Side-chain replacements in a minibinder against [ribosomal protein bS18]-alanine N-acetyltransferase

The surface covered by the binder runs from a helix of the target across several strands and the loops around them. It offers exposed aromatic rings, a patch of small and aliphatic side chains, and scattered charges. The target is [ribosomal protein bS18]-alanine N-acetyltransferase from the Terrabacteria group, and the binder is a helical protein of 74 residues. All structures and binding effects described here are computed, and none has been measured.

Target sequence: METKEKKLIIRPMTIDDVDAVDELAFAALPDPWPKYTYAQELKNEFAYLFVLTYADVILGFSHFWITFDSATIVKFAVHPAAQGKGLGSLLMAHLIERVSMLEEVRAITLEVRTSNDKAMHLYLKYGFNVVTKKRKYYEDGEDAYYMIKVLKE

Starting binder sequence: MKKLTYDEKFEIFKKRLLIYASLSVEEQKQLVVEALAETDEKAAKEFKKQKNKLIIYIRAIQLAHSDFKKASAQ

In silico complex, binder last:
Amino acid sequence: METKEKKLIIRPMTIDDVDAVDELAFAALPDPWPKYTYAQELKNEFAYLFVLTYADVILGFSHFWITFDSATIVKFAVHPAAQGKGLGSLLMAHLIERVSMLEEVRAITLEVRTSNDKAMHLYLKYGFNVVTKKRKYYEDGEDAYYMIKVLKE
Amino acid sequence: MKKLTYDEKFEIFKKRLLIYASLSVEEQKQLVVEALAETDEKAAKEFKKQKNKLIIYIRAIQLAHSDFKKASAQ
């Protein structure tokens, strides 16, 4: 009989996580990527994907690119059933820590739906600021806020 | 127009990222102004006033990021 240790872990995503991440993204995001794209992104030299787990259950993931002197958040989600418990903050703090260790990276950027107040609150808390609005950015016609956190001038 | 494979989208992304990052500050600003003018002329006029080199640079390369992010959602 195998006993799973109950602890909260953030670790690199592996190919074995693709199905669980796909299910999480479908539950948490209005416009999830196709499943096969996550597998391809694991081979992307610019891409970093991390999962947040509790007892080996994936409760969140972060997906970002580091290109030259900027980092771009591509996808960031916590399972709806696990929201409101500080997991988004933990995952964001981990992302910022990882990026901040890189001398060359000067800023972190993202797009977020103008209607997504919870995500906006989180990003503002971590020092992101709205730089502009991208009109009709999403396929359903919703605008995005483009936000930047400056790490180094 | 045929649908691009992931590898084709990625090669376009890498090429654009390198080109945009290599432009002068003034060329980067012009690139962003032109992209904004396609959907938001007021935003384009406002960006012409931007003087922060880091913001100009980030906005220029994010055009490549944004295109690849949207293409990857397809």

In the starting model, binder helix 1 lies along target Q40, E41, N44, F46, T67 and F68, while helix 4 crosses the strands around target W65, E111 and Y146. Each variant is built on and compared with the reference, the best design up to that point, initially the starting binder. Replacements always refer to the binder.

S72→L, in helix 4, is predicted to be strongly beneficial. Serine rests against target W33 alone, whereas leucine also reaches target T37, E41 and W65. The larger nonpolar side chain probably fills space beside the tryptophans and shields them from water. This variant becomes the reference.

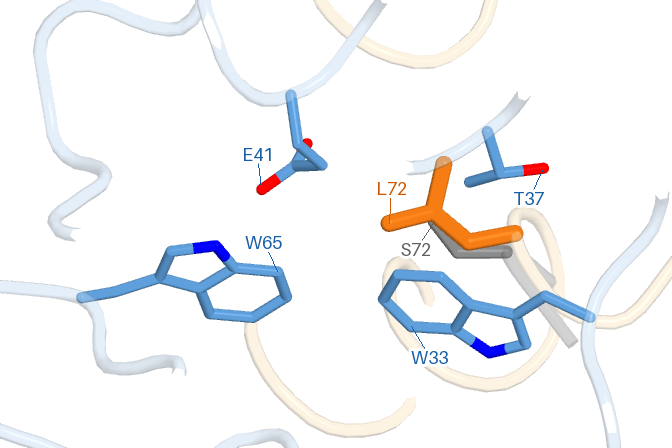
S72→L, with the old side chain in gray, the new one in orange and target W33, T37, E41 and W65 in blue. Each close-up shows one of several predicted models, with close polar atoms joined by dashes; the description keeps to bonds found in a majority of the models.

T39→I, in helix 2, scores level with the reference and is not kept. A glancing contact with target R135 becomes a backbone hydrogen bond, while binder Y57 and K69 lose hydrogen bonds to target D69 and the I73 backbone, respectively. The gain and losses may cancel.

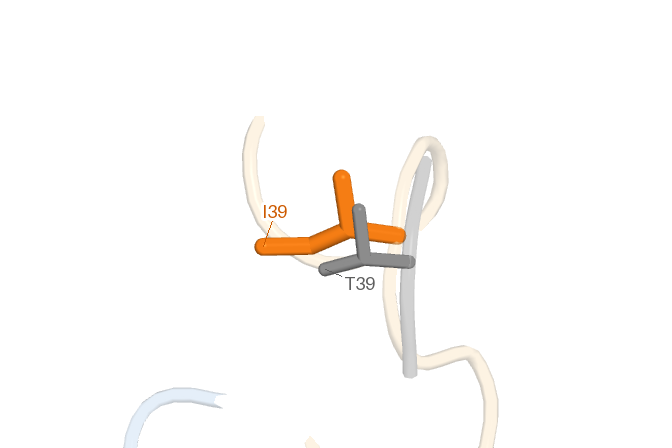
T39→I, with no target residue near enough to be drawn.

S24→T is predicted to be neutral, and the reference stands. Neither side chain at this loop position makes a lasting contact with the target, which probably explains why the extra methyl group has no effect.

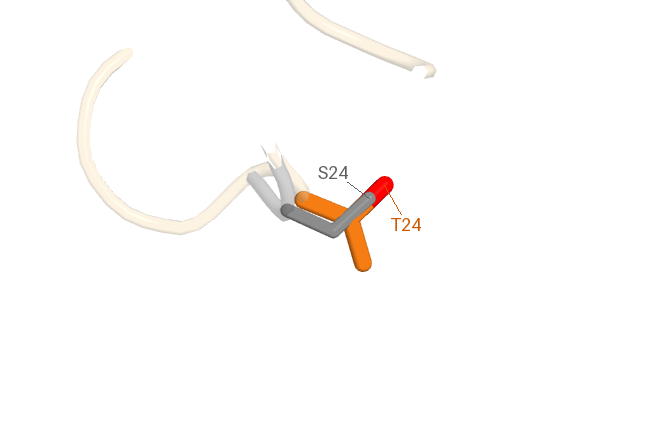
S24→T, with no target residue within drawing range.

L17→M, in helix 1, underperforms the reference in silico and is set aside. Methionine lies against target F46, T67 and F68 just as leucine does, so the contacts do not explain the decline.

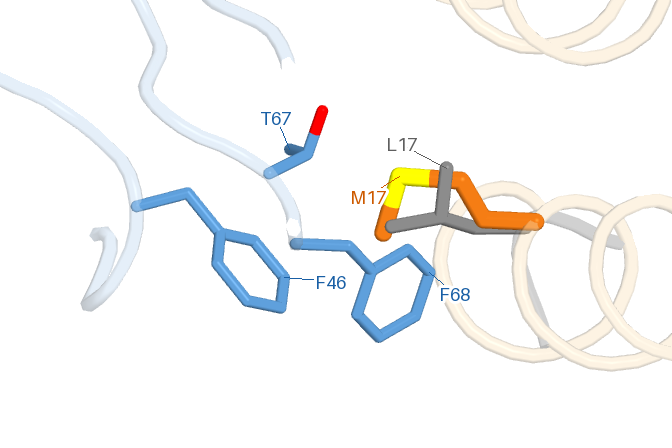
L17→M beside target F46, T67 and F68.

For L18→I, the computed effect is neutral, and leucine stays. Leucine sits against the ring of target F68, which isoleucine only grazes, and binder I58 loses contact with target I148. Close packing at position 18 thus appears to matter little.

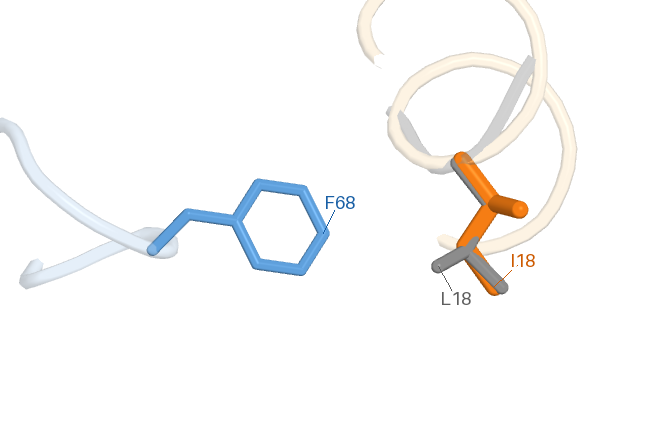
L18→I beside target F68.

Y6→T + K69→H scores far below the reference and is dropped. In the reference, binder Y6 lies on target Q40 and E41 and hydrogen-bonds to E41. Binder K69 runs along target W65 and V74, hydrogen-bonds to the I73 backbone and forms a salt bridge with E111. The variant cannot be placed reliably on the target. Both shorter side chains may fail to reach their partners, but their effects cannot be separated here.

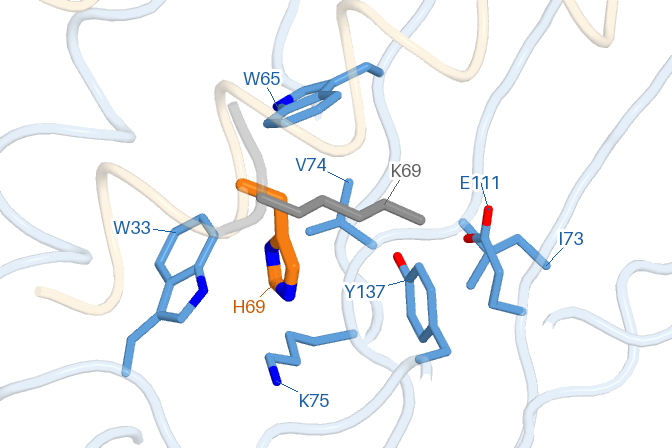
K69→H among target W33, W65, I73, V74, K75, E111 and Y137.

L17→Q + Y57→R performs on a par with the reference in silico and is not carried forward. Glutamine leaves target F46 but stays against T67 and F68, adding a hydrogen bond to T67. Arginine exchanges the tyrosine's hydrogen bond to target D69 for a salt bridge. These polar gains may offset the losses, which include the bond from binder Q62 to target K134.

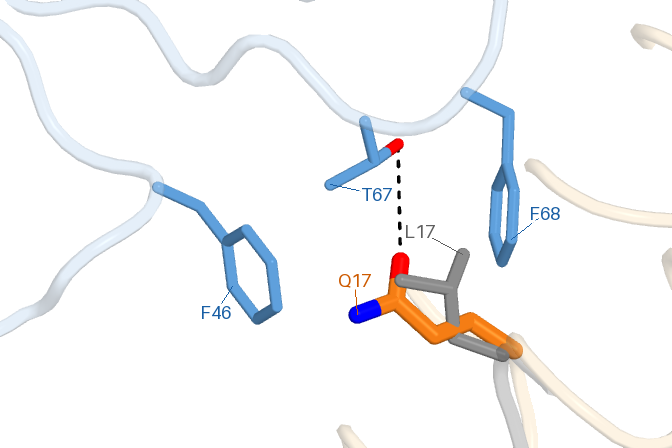
L17→Q beside target F46, T67 and F68.

Y6→Q alone is computed to be strongly unfavorable, so tyrosine is retained. As with the pair containing threonine here, no dependable binding arrangement emerges. Glutamine can form hydrogen bonds but lacks a broad, rigid ring, suggesting that target Q40 and E41 are best served by a ring and a hydroxyl together.

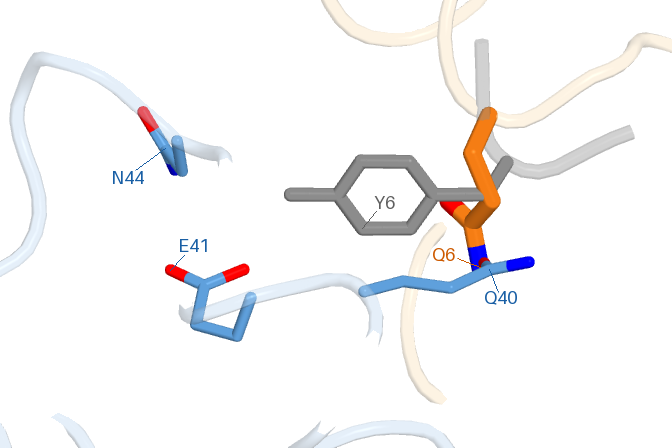
Y6→Q near target Q40, E41 and N44.

F68→V, in binder helix 4, is predicted to be strongly deleterious and is not adopted. Valine still touches target W65, but binder L17, Q62 and L72 lose their respective contacts with target F46, K134 and E41, despite gains elsewhere. The large ring may act as a spacer that seats both helices.

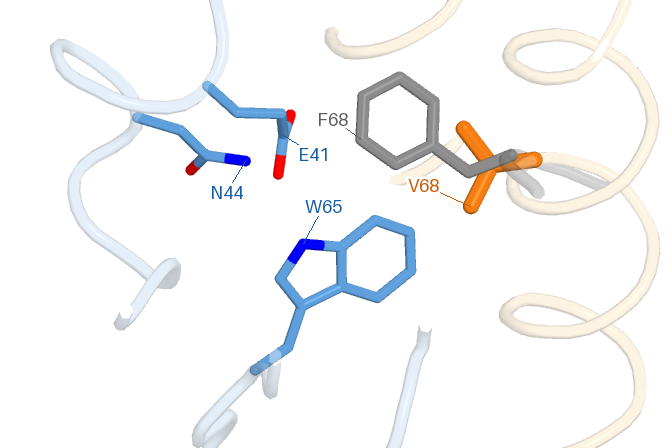
Binder F68→V near target E41, N44 and W65.

L17→Y underperforms in silico by a wide margin, leaving the reference unchanged. Tyrosine keeps contact with target T67 and F68 and hydrogen-bonds to the T67 backbone, but it gives up target F46, and binder A21 comes away from target F68. The ring is probably too bulky for this site.

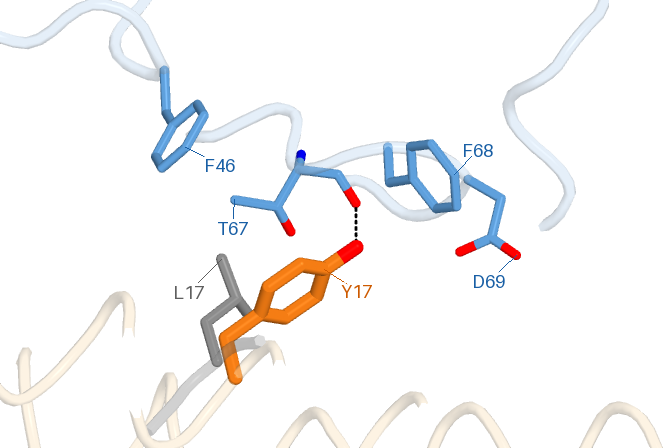
L17→Y beside target F46, T67, F68 and D69.

I58→V, in helix 4, scores above the reference and takes its place. Isoleucine leans on target I148, whereas valine meets target T109 and makes a backbone hydrogen bond to Y146. Binder L54 gains contact with target A107 and V150, and binder D7 pairs with target K43, although some polar contacts elsewhere lapse. Removing one carbon may let the helix settle closer to the strands.

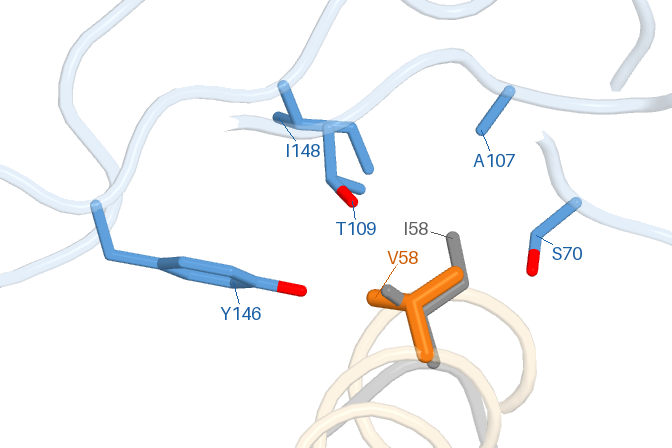
I58→V among target S70, A107, T109, Y146 and I148.

On its own, Y57→R is predicted to be neutral, and tyrosine remains. A hydrogen bond to the backbone of target D69 gives way to a salt bridge with that residue, while binder I55 loses touch with target V131 and I148. Both variants containing this arginine suggest that the charge pair brings no net advantage, perhaps because water competes for it.

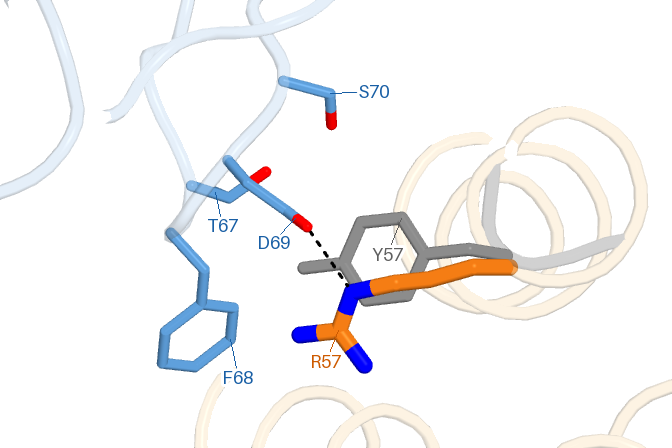
Y57→R near target T67, F68, D69 and S70.

Y57→I + K69→F is computed to be highly unfavorable and is discarded. Isoleucine scarcely reaches target D69 and loses the tyrosine's hydrogen bond. Phenylalanine preserves the lysine's packing against target W65 and V74 but cannot pair with E111. Losing that salt bridge is a plausible cause, although neither replacement is tested alone.

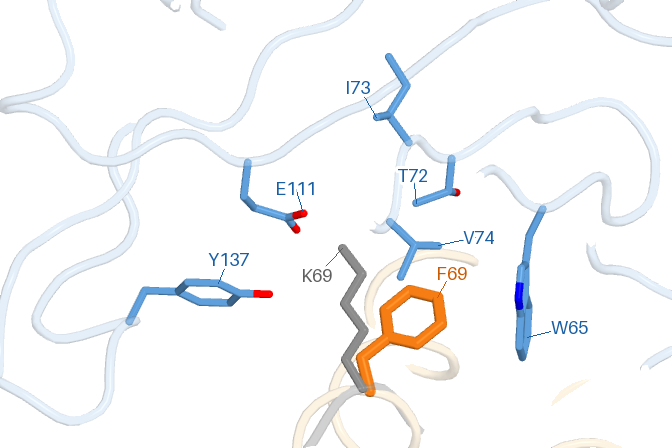
K69→F among target W65, T72, I73, V74, E111 and Y137.

L17→F + L72→Y scores far below the reference, which keeps both leucines. Binder L17 normally fits against target F46, T67 and F68, and binder L72 against target W33, T37 and E41, but the variant has no trustworthy placement. Crowding by either ring is possible, and at position 17 it would agree with the tyrosine result.

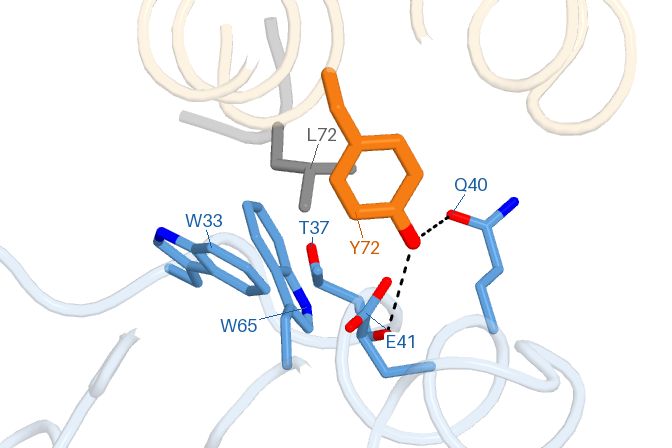
L72→Y among target W33, T37, Q40, E41 and W65.

The loop replacement D40→E is computed to make little difference and is not retained. Aspartate only brushes target R135, while the longer glutamate lies against it and hydrogen-bonds to its backbone. Binder I55 meanwhile parts from target V131 and I148, which may cancel any gain.

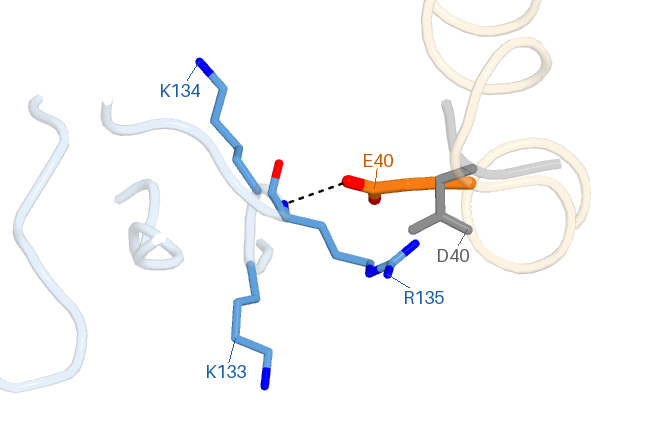
D40→E near target K133, K134 and R135.

F10→N + K14→S, in helix 1, is predicted to be deleterious, and the reference holds. Binder F10 covers target N44, E45 and F46, and binder K14 lies along F46 while forming a salt bridge with E45. The small polar substitutes merely skim this loop, and binder L17 also loses target F46. Uncovering that ring probably contributes, though the share of each replacement is unknown.

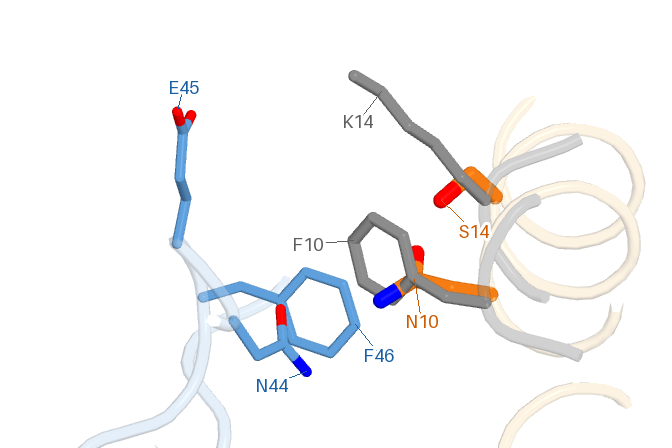
F10→N + K14→S beside target N44, E45 and F46.

Y6→Q + K14→V greatly underperforms in silico and is rejected. It removes the tyrosine that meets target Q40, E41 and K43 and the lysine that meets target E45 and F46, and the resulting complex is too uncertain to interpret. Y6→Q alone is enough for such an outcome, so little can be inferred about valine.

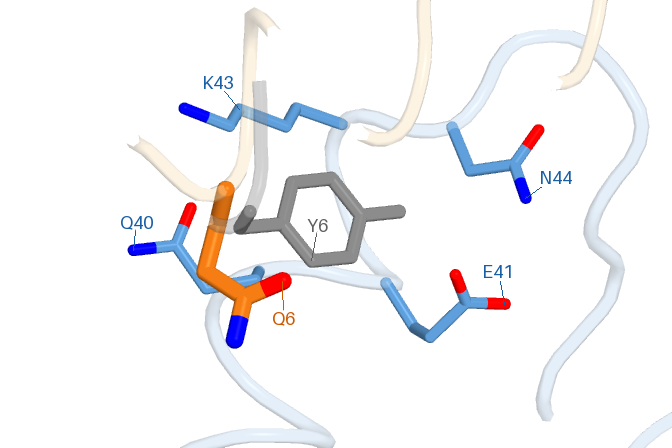
Y6→Q, with the variant overlaid on the earlier design's pose, near target Q40, E41, K43 and N44.

R59→T + Q62→N, in helix 4, outperforms the reference in silico and is carried forward. Threonine keeps the arginine's contact with target Y146 and adds a hydrogen bond to it. Asparagine, like glutamine, touches target Y146 and hydrogen-bonds to E111 and K134. Binder V58 gains contact with target S70, while the salt bridges of binder D7 and K14 disappear. Shorter side chains may hold their partners at a lower cost in flexibility, but neither replacement can be credited separately.

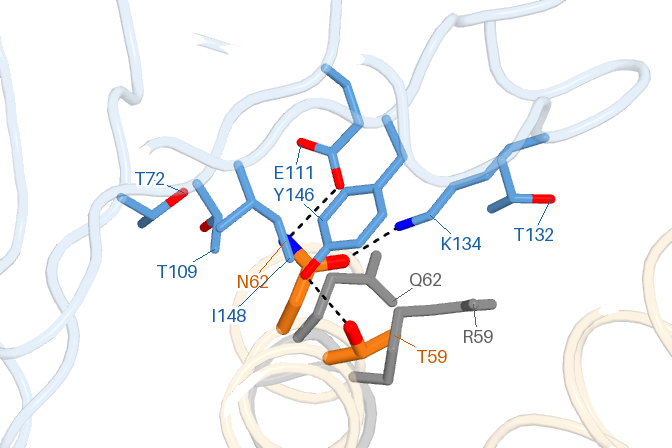
R59→T + Q62→N among target T72, T109, E111, T132, K134, Y146 and I148.

The best design of the series carries S72→L + I58→V + R59→T + Q62→N. It scores far above the starting binder, and its interface is modelled with confidence.

Final binder sequence: MKKLTYDEKFEIFKKRLLIYASLSVEEQKQLVVEALAETDEKAAKEFKKQKNKLIIYVTAINLAHSDFKKALAQ

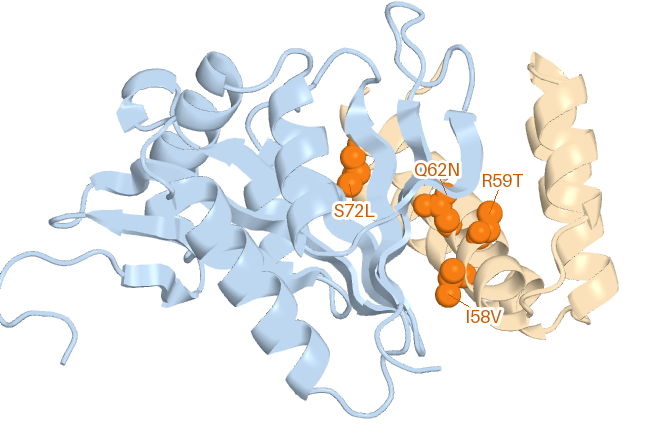
The whole final complex, with the target in pale blue, the binder in pale orange and the side chains that differ from the start as orange spheres.

On binder helix 1, the predictions favor tyrosine at position 6, against target Q40 and E41, and substantial side chains around target F46, supplied by binder F10, F13, K14 and L17. Leucine suits position 17. Glutamine is tolerated there alongside Y57→R, whereas methionine is computed to be unfavorable and tyrosine much more so.

On binder helix 4, they favor phenylalanine at 68 against target W65, leucine at 72 beside target W33 and W65, and probably lysine at 69 to pair with target E111. Compact residues do best over the strands, with valine at binder position 58 and the threonine and asparagine pair at 59 and 62 facing target Y146. The replacements tried singly at binder positions 18, 24, 39, 40 and 57 bring no predicted gain, even when they add a polar contact. The changes to avoid are removing the rings at binder positions 6 and 68, shrinking 10 and 14 together, making both 57 and 69 nonpolar, and placing an aromatic ring at 17.